# A nanobody against holo-[acyl-carrier-protein] synthase

The target is bacterial holo-[acyl-carrier-protein] synthase: MEIIGIGIDLQEIAPFKKQLQNHQQRFFSRLFTAGEREYCESKKNPAQHYAARFCAKEAAVKAVSSRADALITHFEIVSDEKKPKLVISSVEKDRPSFLDEVKFMVTLSHTDQYAVAQVLAFLA

The starting nanobody, numbered sequentially along its chain: EVQLVESGGGLVQAGGSLGLSCSASGLTGPFFMAGWYRQAPGKQREFVARIYSNGGTNYADTVKGRFTISRDNAKNTVYLQMNSLKPEDTAVYYCSSISLDLDEYWGQGTLVTVSS

A model of the two together, with the target as the first chain:
């Protein structure tokens, strides 16, 4: 196992709440996959879930930054029955090929005002 | 108050080249991301290219290898260089950005017409 890097990101929830109140569909489609949007919109409080996913993807960009110039659109948070996983986007194929070799661990947390995420990027 | 203004649109023959620019006026600070979208007559607006604050770029499959997005942070300007233009590139091209505060801005669009 070779550790590539670790990333952390802290994000206010309020901007996502503002965009939801303003019904800004393009804002969300530019930052999130259809699967991510379906998951977040199914929740009572979508904004915190959006903020957490943005946070996680930003943390992933930072975690791989020494080896690849990644974008948040290269990543997706896939929610299963128990906890989210960070994966390489199945939709966005315009990405550094190195990203396809990377494994990720992610953890998320939030308050009423902020979301935080930490990502560890490594090679198995 | 932020205002995005596109320029550089016009008529060009197939196989030709055209450069678009997008200037932000007002106090935006650095963009988190900026990019270009286009809308052909009778079609939905579609993604063309984007550039992030870290310099990373992303392109639609239909324009890869022909279009290049870039920016000049000192001028607060984003560029789209379009080469090897085809008639199907004819559209109104819109500049858009998301600020570091996650506010979204759009320009009014500039028409690009590619004649065969």
């Amino acid at each position: 196992m070779e550790i590539i890097g670790i990333g952390i990101d802290l994000q206010e929830i309020a901007p996502f709440k503002k965009q939801l109140q303003n019904h800004q569909q393009r804002f969300f489609s530019r930052l999130f996959t259809a699967g991510e949007r379906e998951y977040c919109e199914s929740k009572k409080n979508p904004a915190q879930h959006y903020a957490a996913r943005f946070c996680a993807k930003e943390a992933a960009v930072k975690a791989v930054s020494s080896r690849a110039d990644a974008l948040i659109t290269h990543f997706e948070i896939v929610s299963d029955e128990k906890k989210p996983k960070l994966v390489i986007s199945s939709v966005e194929k315009d990405r550094p090929s190195f990203l396809d070799e990377v494994k990720f661990m992610v953890t998320l947390s939030h308050t009423d005002q902020y979301a935080v995420a930490q990502v560890l990027a490594f090679l198995a | 108050e932020v205002q995005l203004v596109e320029s550089g649109g016009g008529l060009v023959q197939a196989g030709g080249s055209l450069g678009l620019s997008c200037s932000a006026s007002g106090l935006t600070g650095p963009f988190f991301m900026a990019g270009w979208y286009r809308q052909a007559p009778g079609k939905q607006r579609e993604f063309v290219a984007r550039i992030y604050s870290n310099g990373g770029t992303n392109y639609a499959d239909t324009v890869k290898g022909r279009f290049t997005i870039s920016r000049d942070n000192a001028k607060n300007t984003v560029y789209l260089q379009m080469n090897s233009l085809k008639p199907e590139d004819t559209a109104v091209y819109y500049c858009s950005s998301i600020s570091l505060d996650l506010d979204e801005y759009w320009g009014q669009g500039t028409l690009v017409t590619v004649s065969s």

All structures and changes in binding described here are computed, not measured.

## The CDRs and the target's helices

The first step combines Y52R in CDR2 with I98E in CDR3, and computed binding falls sharply from the starting design, our reference. Binder Y52 packs on target L71, and I98 on target F27, R30 and L31. The variant has no reliable pose, plausibly because charges suit these largely nonpolar contacts poorly.

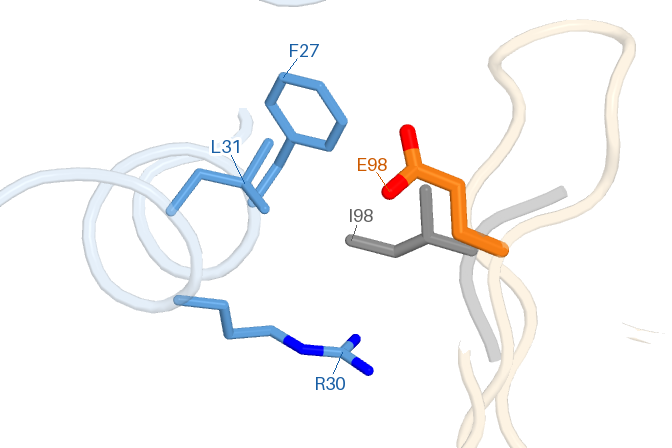
I98E laid onto the earlier pose beside target F27, R30 and L31, with the old side chain gray, the new orange and target residues blue. Each close-up shows one of several predicted models, with close polar atoms joined by dashes; the text follows the consensus of the predictions, so the two can differ.

With P30E and M33L in CDR1, the modelled interface is about as good as before, and the reference stays. Binder position 30 makes no steady contact as either residue. Leucine only grazes target R30 and L31, where methionine packs, so that packing may be dispensable.

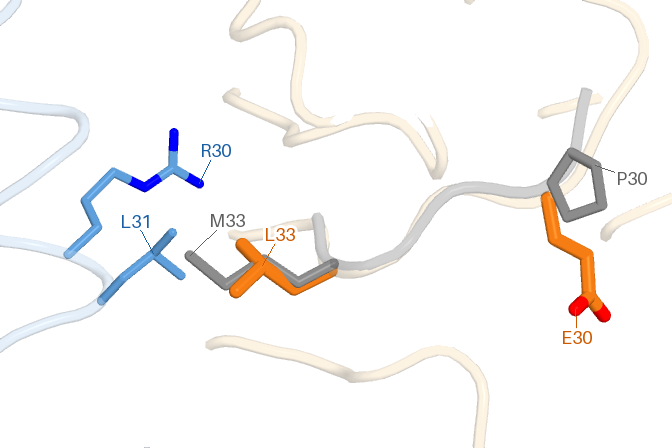
M33L and P30E, with target R30 and L31.

Computed binding goes down with Y59N in CDR2 and S97R in CDR3. In the reference, the Y59 backbone hydrogen-bonds to target D94, and S97 brushes target R30. An arginine near R30 could be repelled, but the variant's pose is too uncertain to tell.

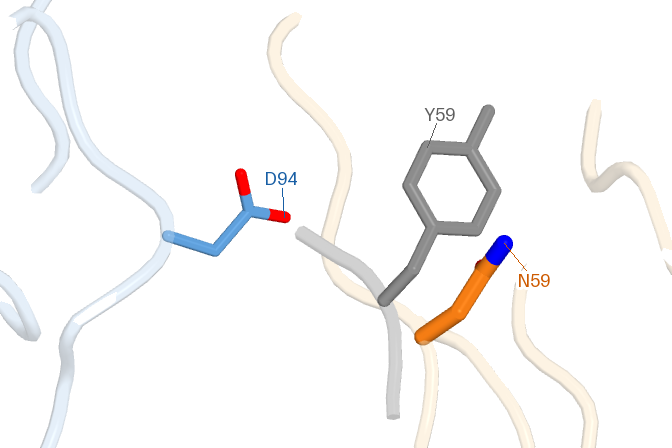
Y59N, with target D94.

Next come Y52F and I98Y, and the modelled interface deteriorates badly, leaving no trustworthy pose. The first removes only a hydroxyl from the ring on target L71. The second puts a large ring against target F27, R30 and L31, so crowding there seems the likelier cause.

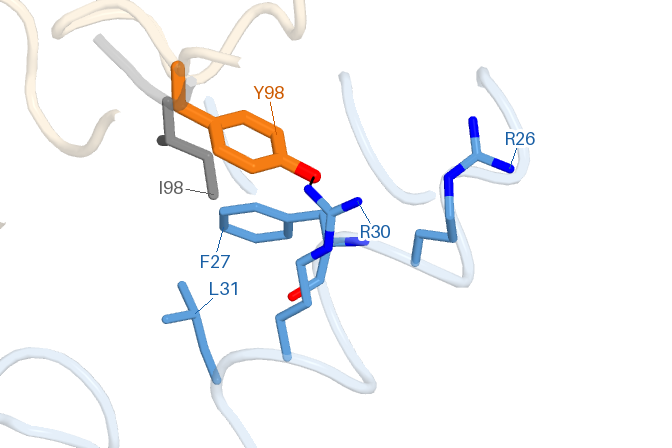
I98Y, with target R26, F27, R30 and L31.

N54D in CDR2 with S96E in CDR3 sends computed binding far down. Binder N54 hydrogen-bonds to the target's A70 backbone, and S96 to target R30. No dependable pose emerges, but both carboxylates lack the hydrogen-bond donors they replace and are costly to bury.

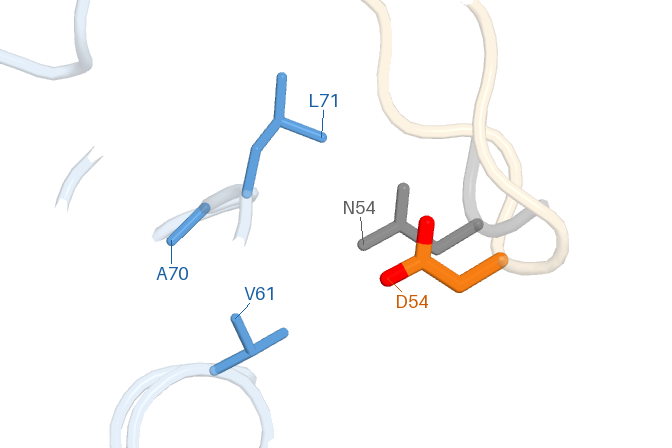
N54D, with target V61, A70 and L71.

## CDR1 and the ends of CDR2 and CDR3

Pairing F32Y with M33L improves the modelled interface, and this becomes the reference. Binder F32 packs on target F54, E58 and I72; tyrosine keeps the first two contacts and adds a hydrogen bond to E58. L33 again only skims target R30 and L31. Since M33L brought no gain alongside P30E, the new hydroxyl is the likelier contributor.

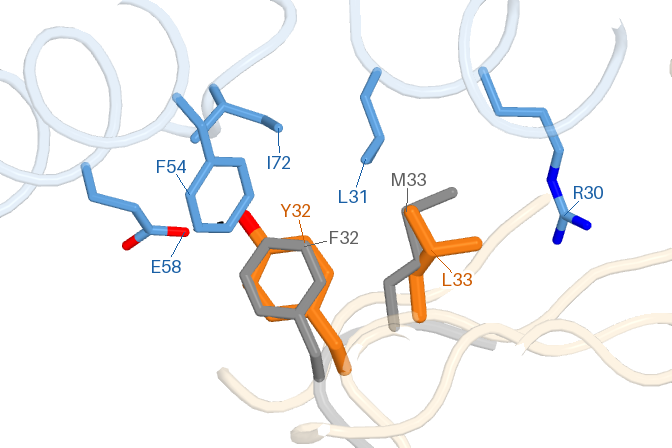
F32Y and M33L, with target R30, L31, F54, E58 and I72.

A34S in CDR1 and D101G in CDR3 leave computed binding essentially level, and neither is kept. Position 34 has no steady target contact before or after, and position 101 stays at the fringe of target P15.

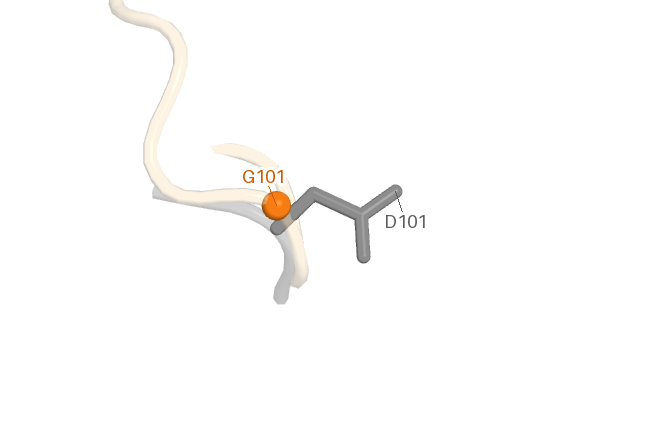
D101G, with no target residue close enough to draw.

Computed binding goes up with Y52F and S99T, which both enter the reference. Phenylalanine keeps the tyrosine's packing on target L71 and I72 and adds T73, although binder K64 loses a salt bridge to target D94. CDR3 position 99 makes no steady contact either way. The substitutions are not separated, but F52 is evidently tolerated, which points to I98Y in the earlier pairing.

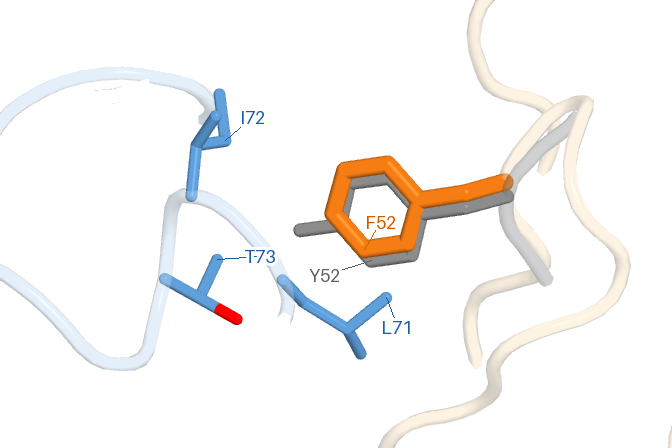
Y52F, with target L71, I72 and T73.

## CDR3 and the patch around target L71

Under S96P and D103P, the modelled interface deteriorates severely and no convincing pose remains. Proline can supply neither the S96 hydrogen bond to target R30 nor the D103 salt bridge to target K18, and it may also distort CDR3.

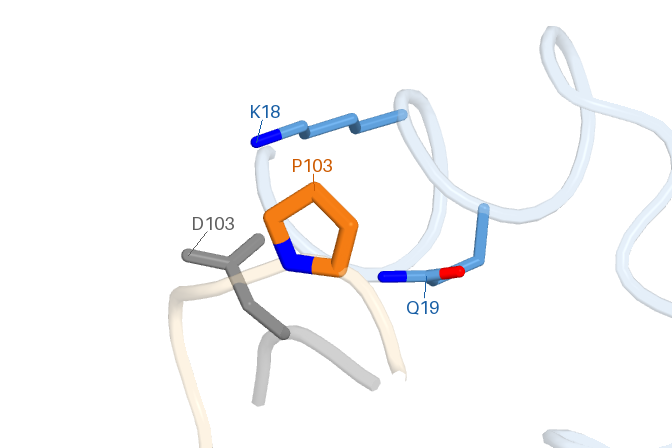
D103P laid onto the earlier pose, with target K18 and Q19.

The CDR2 pair R50L and F52V lowers computed binding steeply. Position 50 trades a glancing contact with target T73 for one with L71, while V52 holds L71 but loses I72 and T73. Binder Y32 also loses its packing on target I72, and binder N58 shifts its hydrogen bond from T73 to E92. The shorter side chains probably leave this patch underfilled.

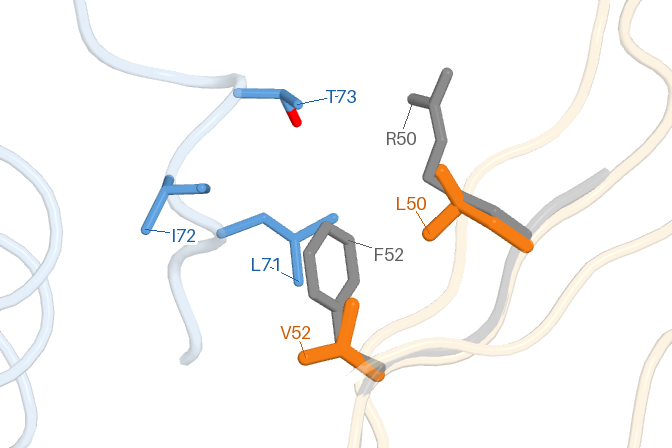
F52V and R50L, with target L71, I72 and T73.

L33F with I98F makes the modelled interface much worse, with no reliable pose. L33 lies lightly against target R30 and L31, and I98 packs on both and on F27. Two rings may be more than this shared space can hold.

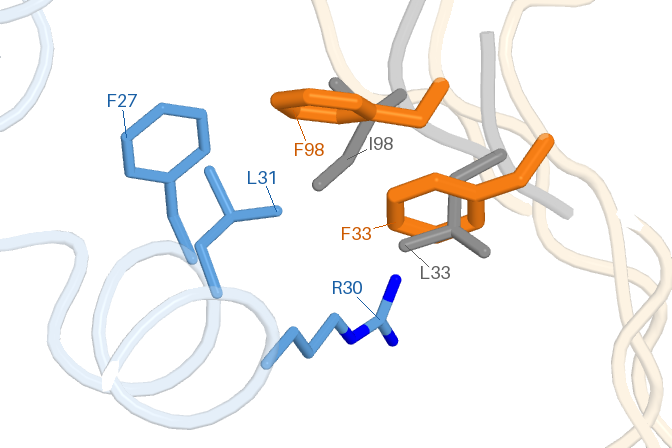
I98F and L33F, with target F27, R30 and L31.

Computed binding drops heavily when F52Y accompanies L102Y, and the pose is again uncertain. Tyrosine at 52 has been accommodated against target L71 before, so suspicion falls on CDR3. There L102 packs on target P15, F16 and F27, and its backbone hydrogen-bonds to Q19; tyrosine may fit this site poorly.

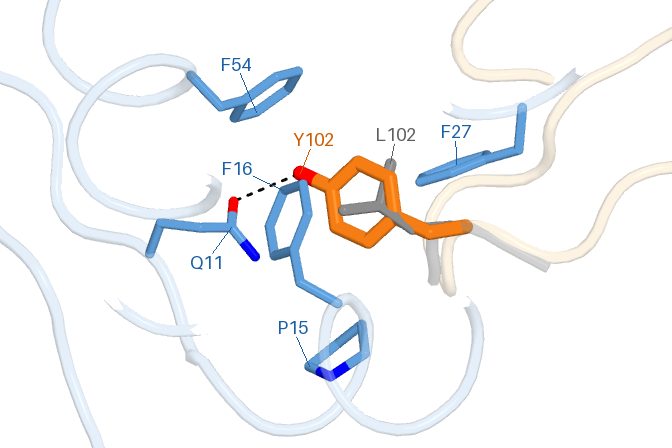
L102Y, with target Q11, P15, F16, F27 and F54.

The step to I98V and D103S also brings a large fall in computed binding. Valine keeps target F27 and R30 but no longer packs on L31, and serine replaces the K18 salt bridge with faint contact to target K18 and Q19. Either loss could matter, and a new hydrogen bond from binder R50 to the target's R30 backbone apparently cannot compensate.

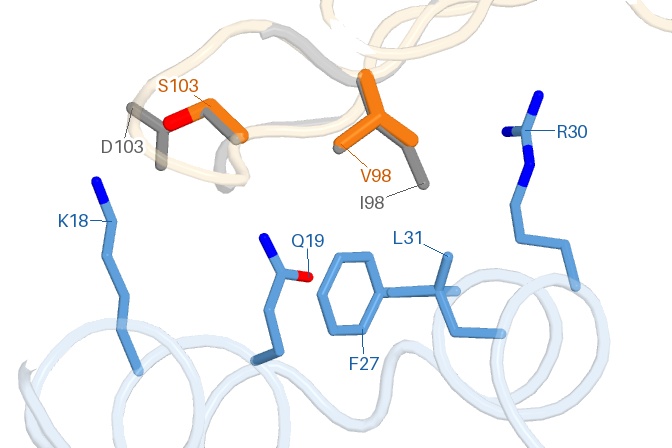
I98V and D103S, with target K18, Q19, F27, R30 and L31.

## CDR2 and the target's loops

With N58Q in CDR2 and L102V in CDR3, the modelled interface deteriorates greatly. Q58 keeps the hydrogen bond to target T73 and adds packing on L71, V102 retains leucine's partners, and binder K64 regains its salt bridge to target D94. These contacts do not explain the decline.

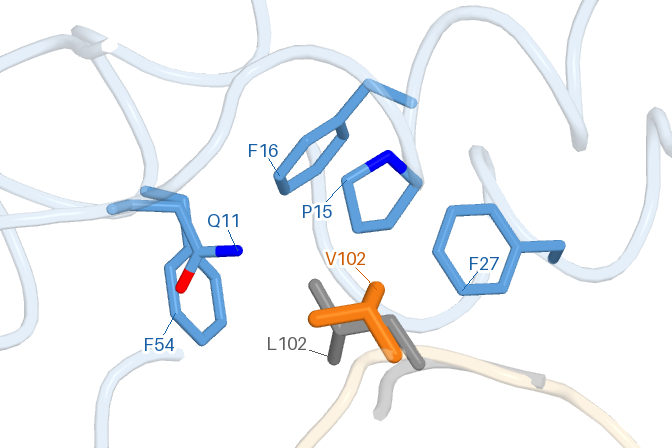
L102V, with target Q11, P15, F16, F27 and F54.

A34S together with N58S raises computed binding, and both are carried forward. S58 gives up the hydrogen bond to target T73 and sits loosely by E92 and D94. Position 34 grazes target R30 before and after, while the binder's S96 backbone gains a hydrogen bond to it. A34S made no evident difference with D101G, so the smaller residue at 58 may help by letting the binder settle.

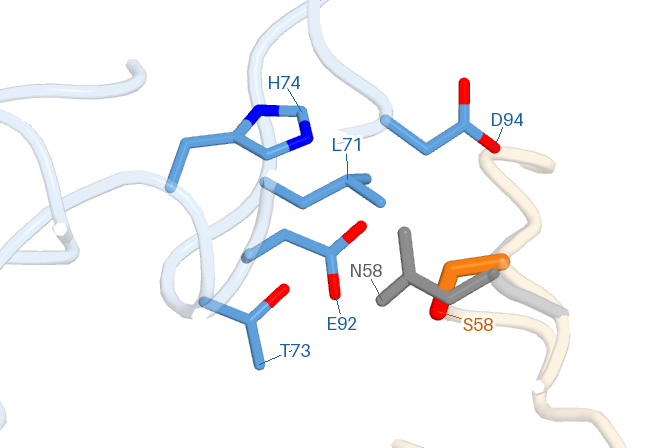
N58S, with target L71, T73, H74, E92 and D94.

The modelled interface improves with G29S and F52M, giving a new reference. CDR1 position 29 has no steady contact in either form. Methionine keeps phenylalanine's packing on target L71 and I72 and also reaches V61, while binder R50 now packs on target L71 and T73 and forms a salt bridge with E92. A long, flexible side chain plausibly fits better here, though its effect is not isolated.

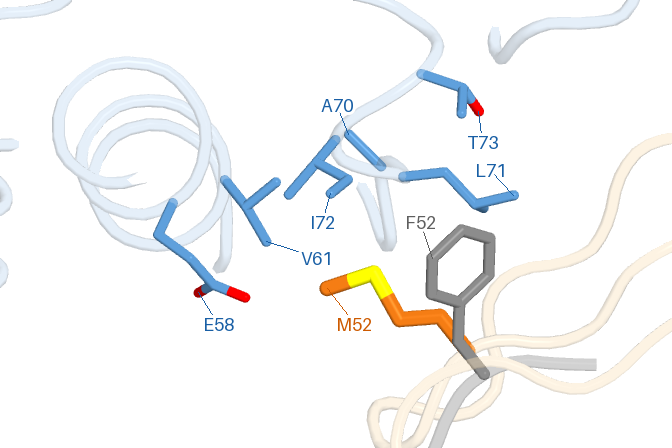
F52M, with target E58, V61, A70, L71, I72 and T73.

## The whole interface

The best design carries G29S, F32Y, M33L, A34S, Y52M, N58S and S99T, and its computed binding is far above the start, with a confidently modelled interface.

Its sequence is: EVQLVESGGGLVQAGGSLGLSCSASGLTSPFYLSGWYRQAPGKQREFVARIMSNGGTSYADTVKGRFTISRDNAKNTVYLQMNSLKPEDTAVYYCSSITLDLDEYWGQGTLVTVSS

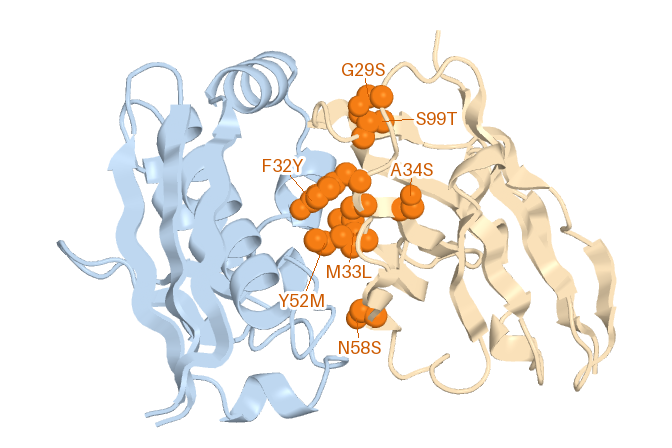
The final complex, with the target pale blue, the binder pale orange and side chains that differ from the start as orange spheres.

The predictions favor medium-sized aliphatic side chains in CDR3: I98 against target F27, R30 and L31, and L102 against target P15, F16, F27 and F54. Polar groups surround them, with binder Y37, S96 and E104 holding target R30, and D103 pairing with target K18. In CDR1, tyrosine at 32 offers both packing and a hydrogen bond to target E58.

In CDR2, they favor a long hydrophobic residue at 52 over target V61, L71 and I72, arginine at 50 for target E92, and asparagine at 54 for the target's A70 backbone. A small polar residue suits 58, where serine ends up hydrogen-bonded to target E92 and the D94 backbone.

Because substitutions came in pairs, the cautions are inferences. The predictions argue against aromatic rings or valine at binder 98 and 102, new charges at 52, 54, 96 and 98, proline at 96 and 103, and shortening the side chains that cover target L71 or reach target K18.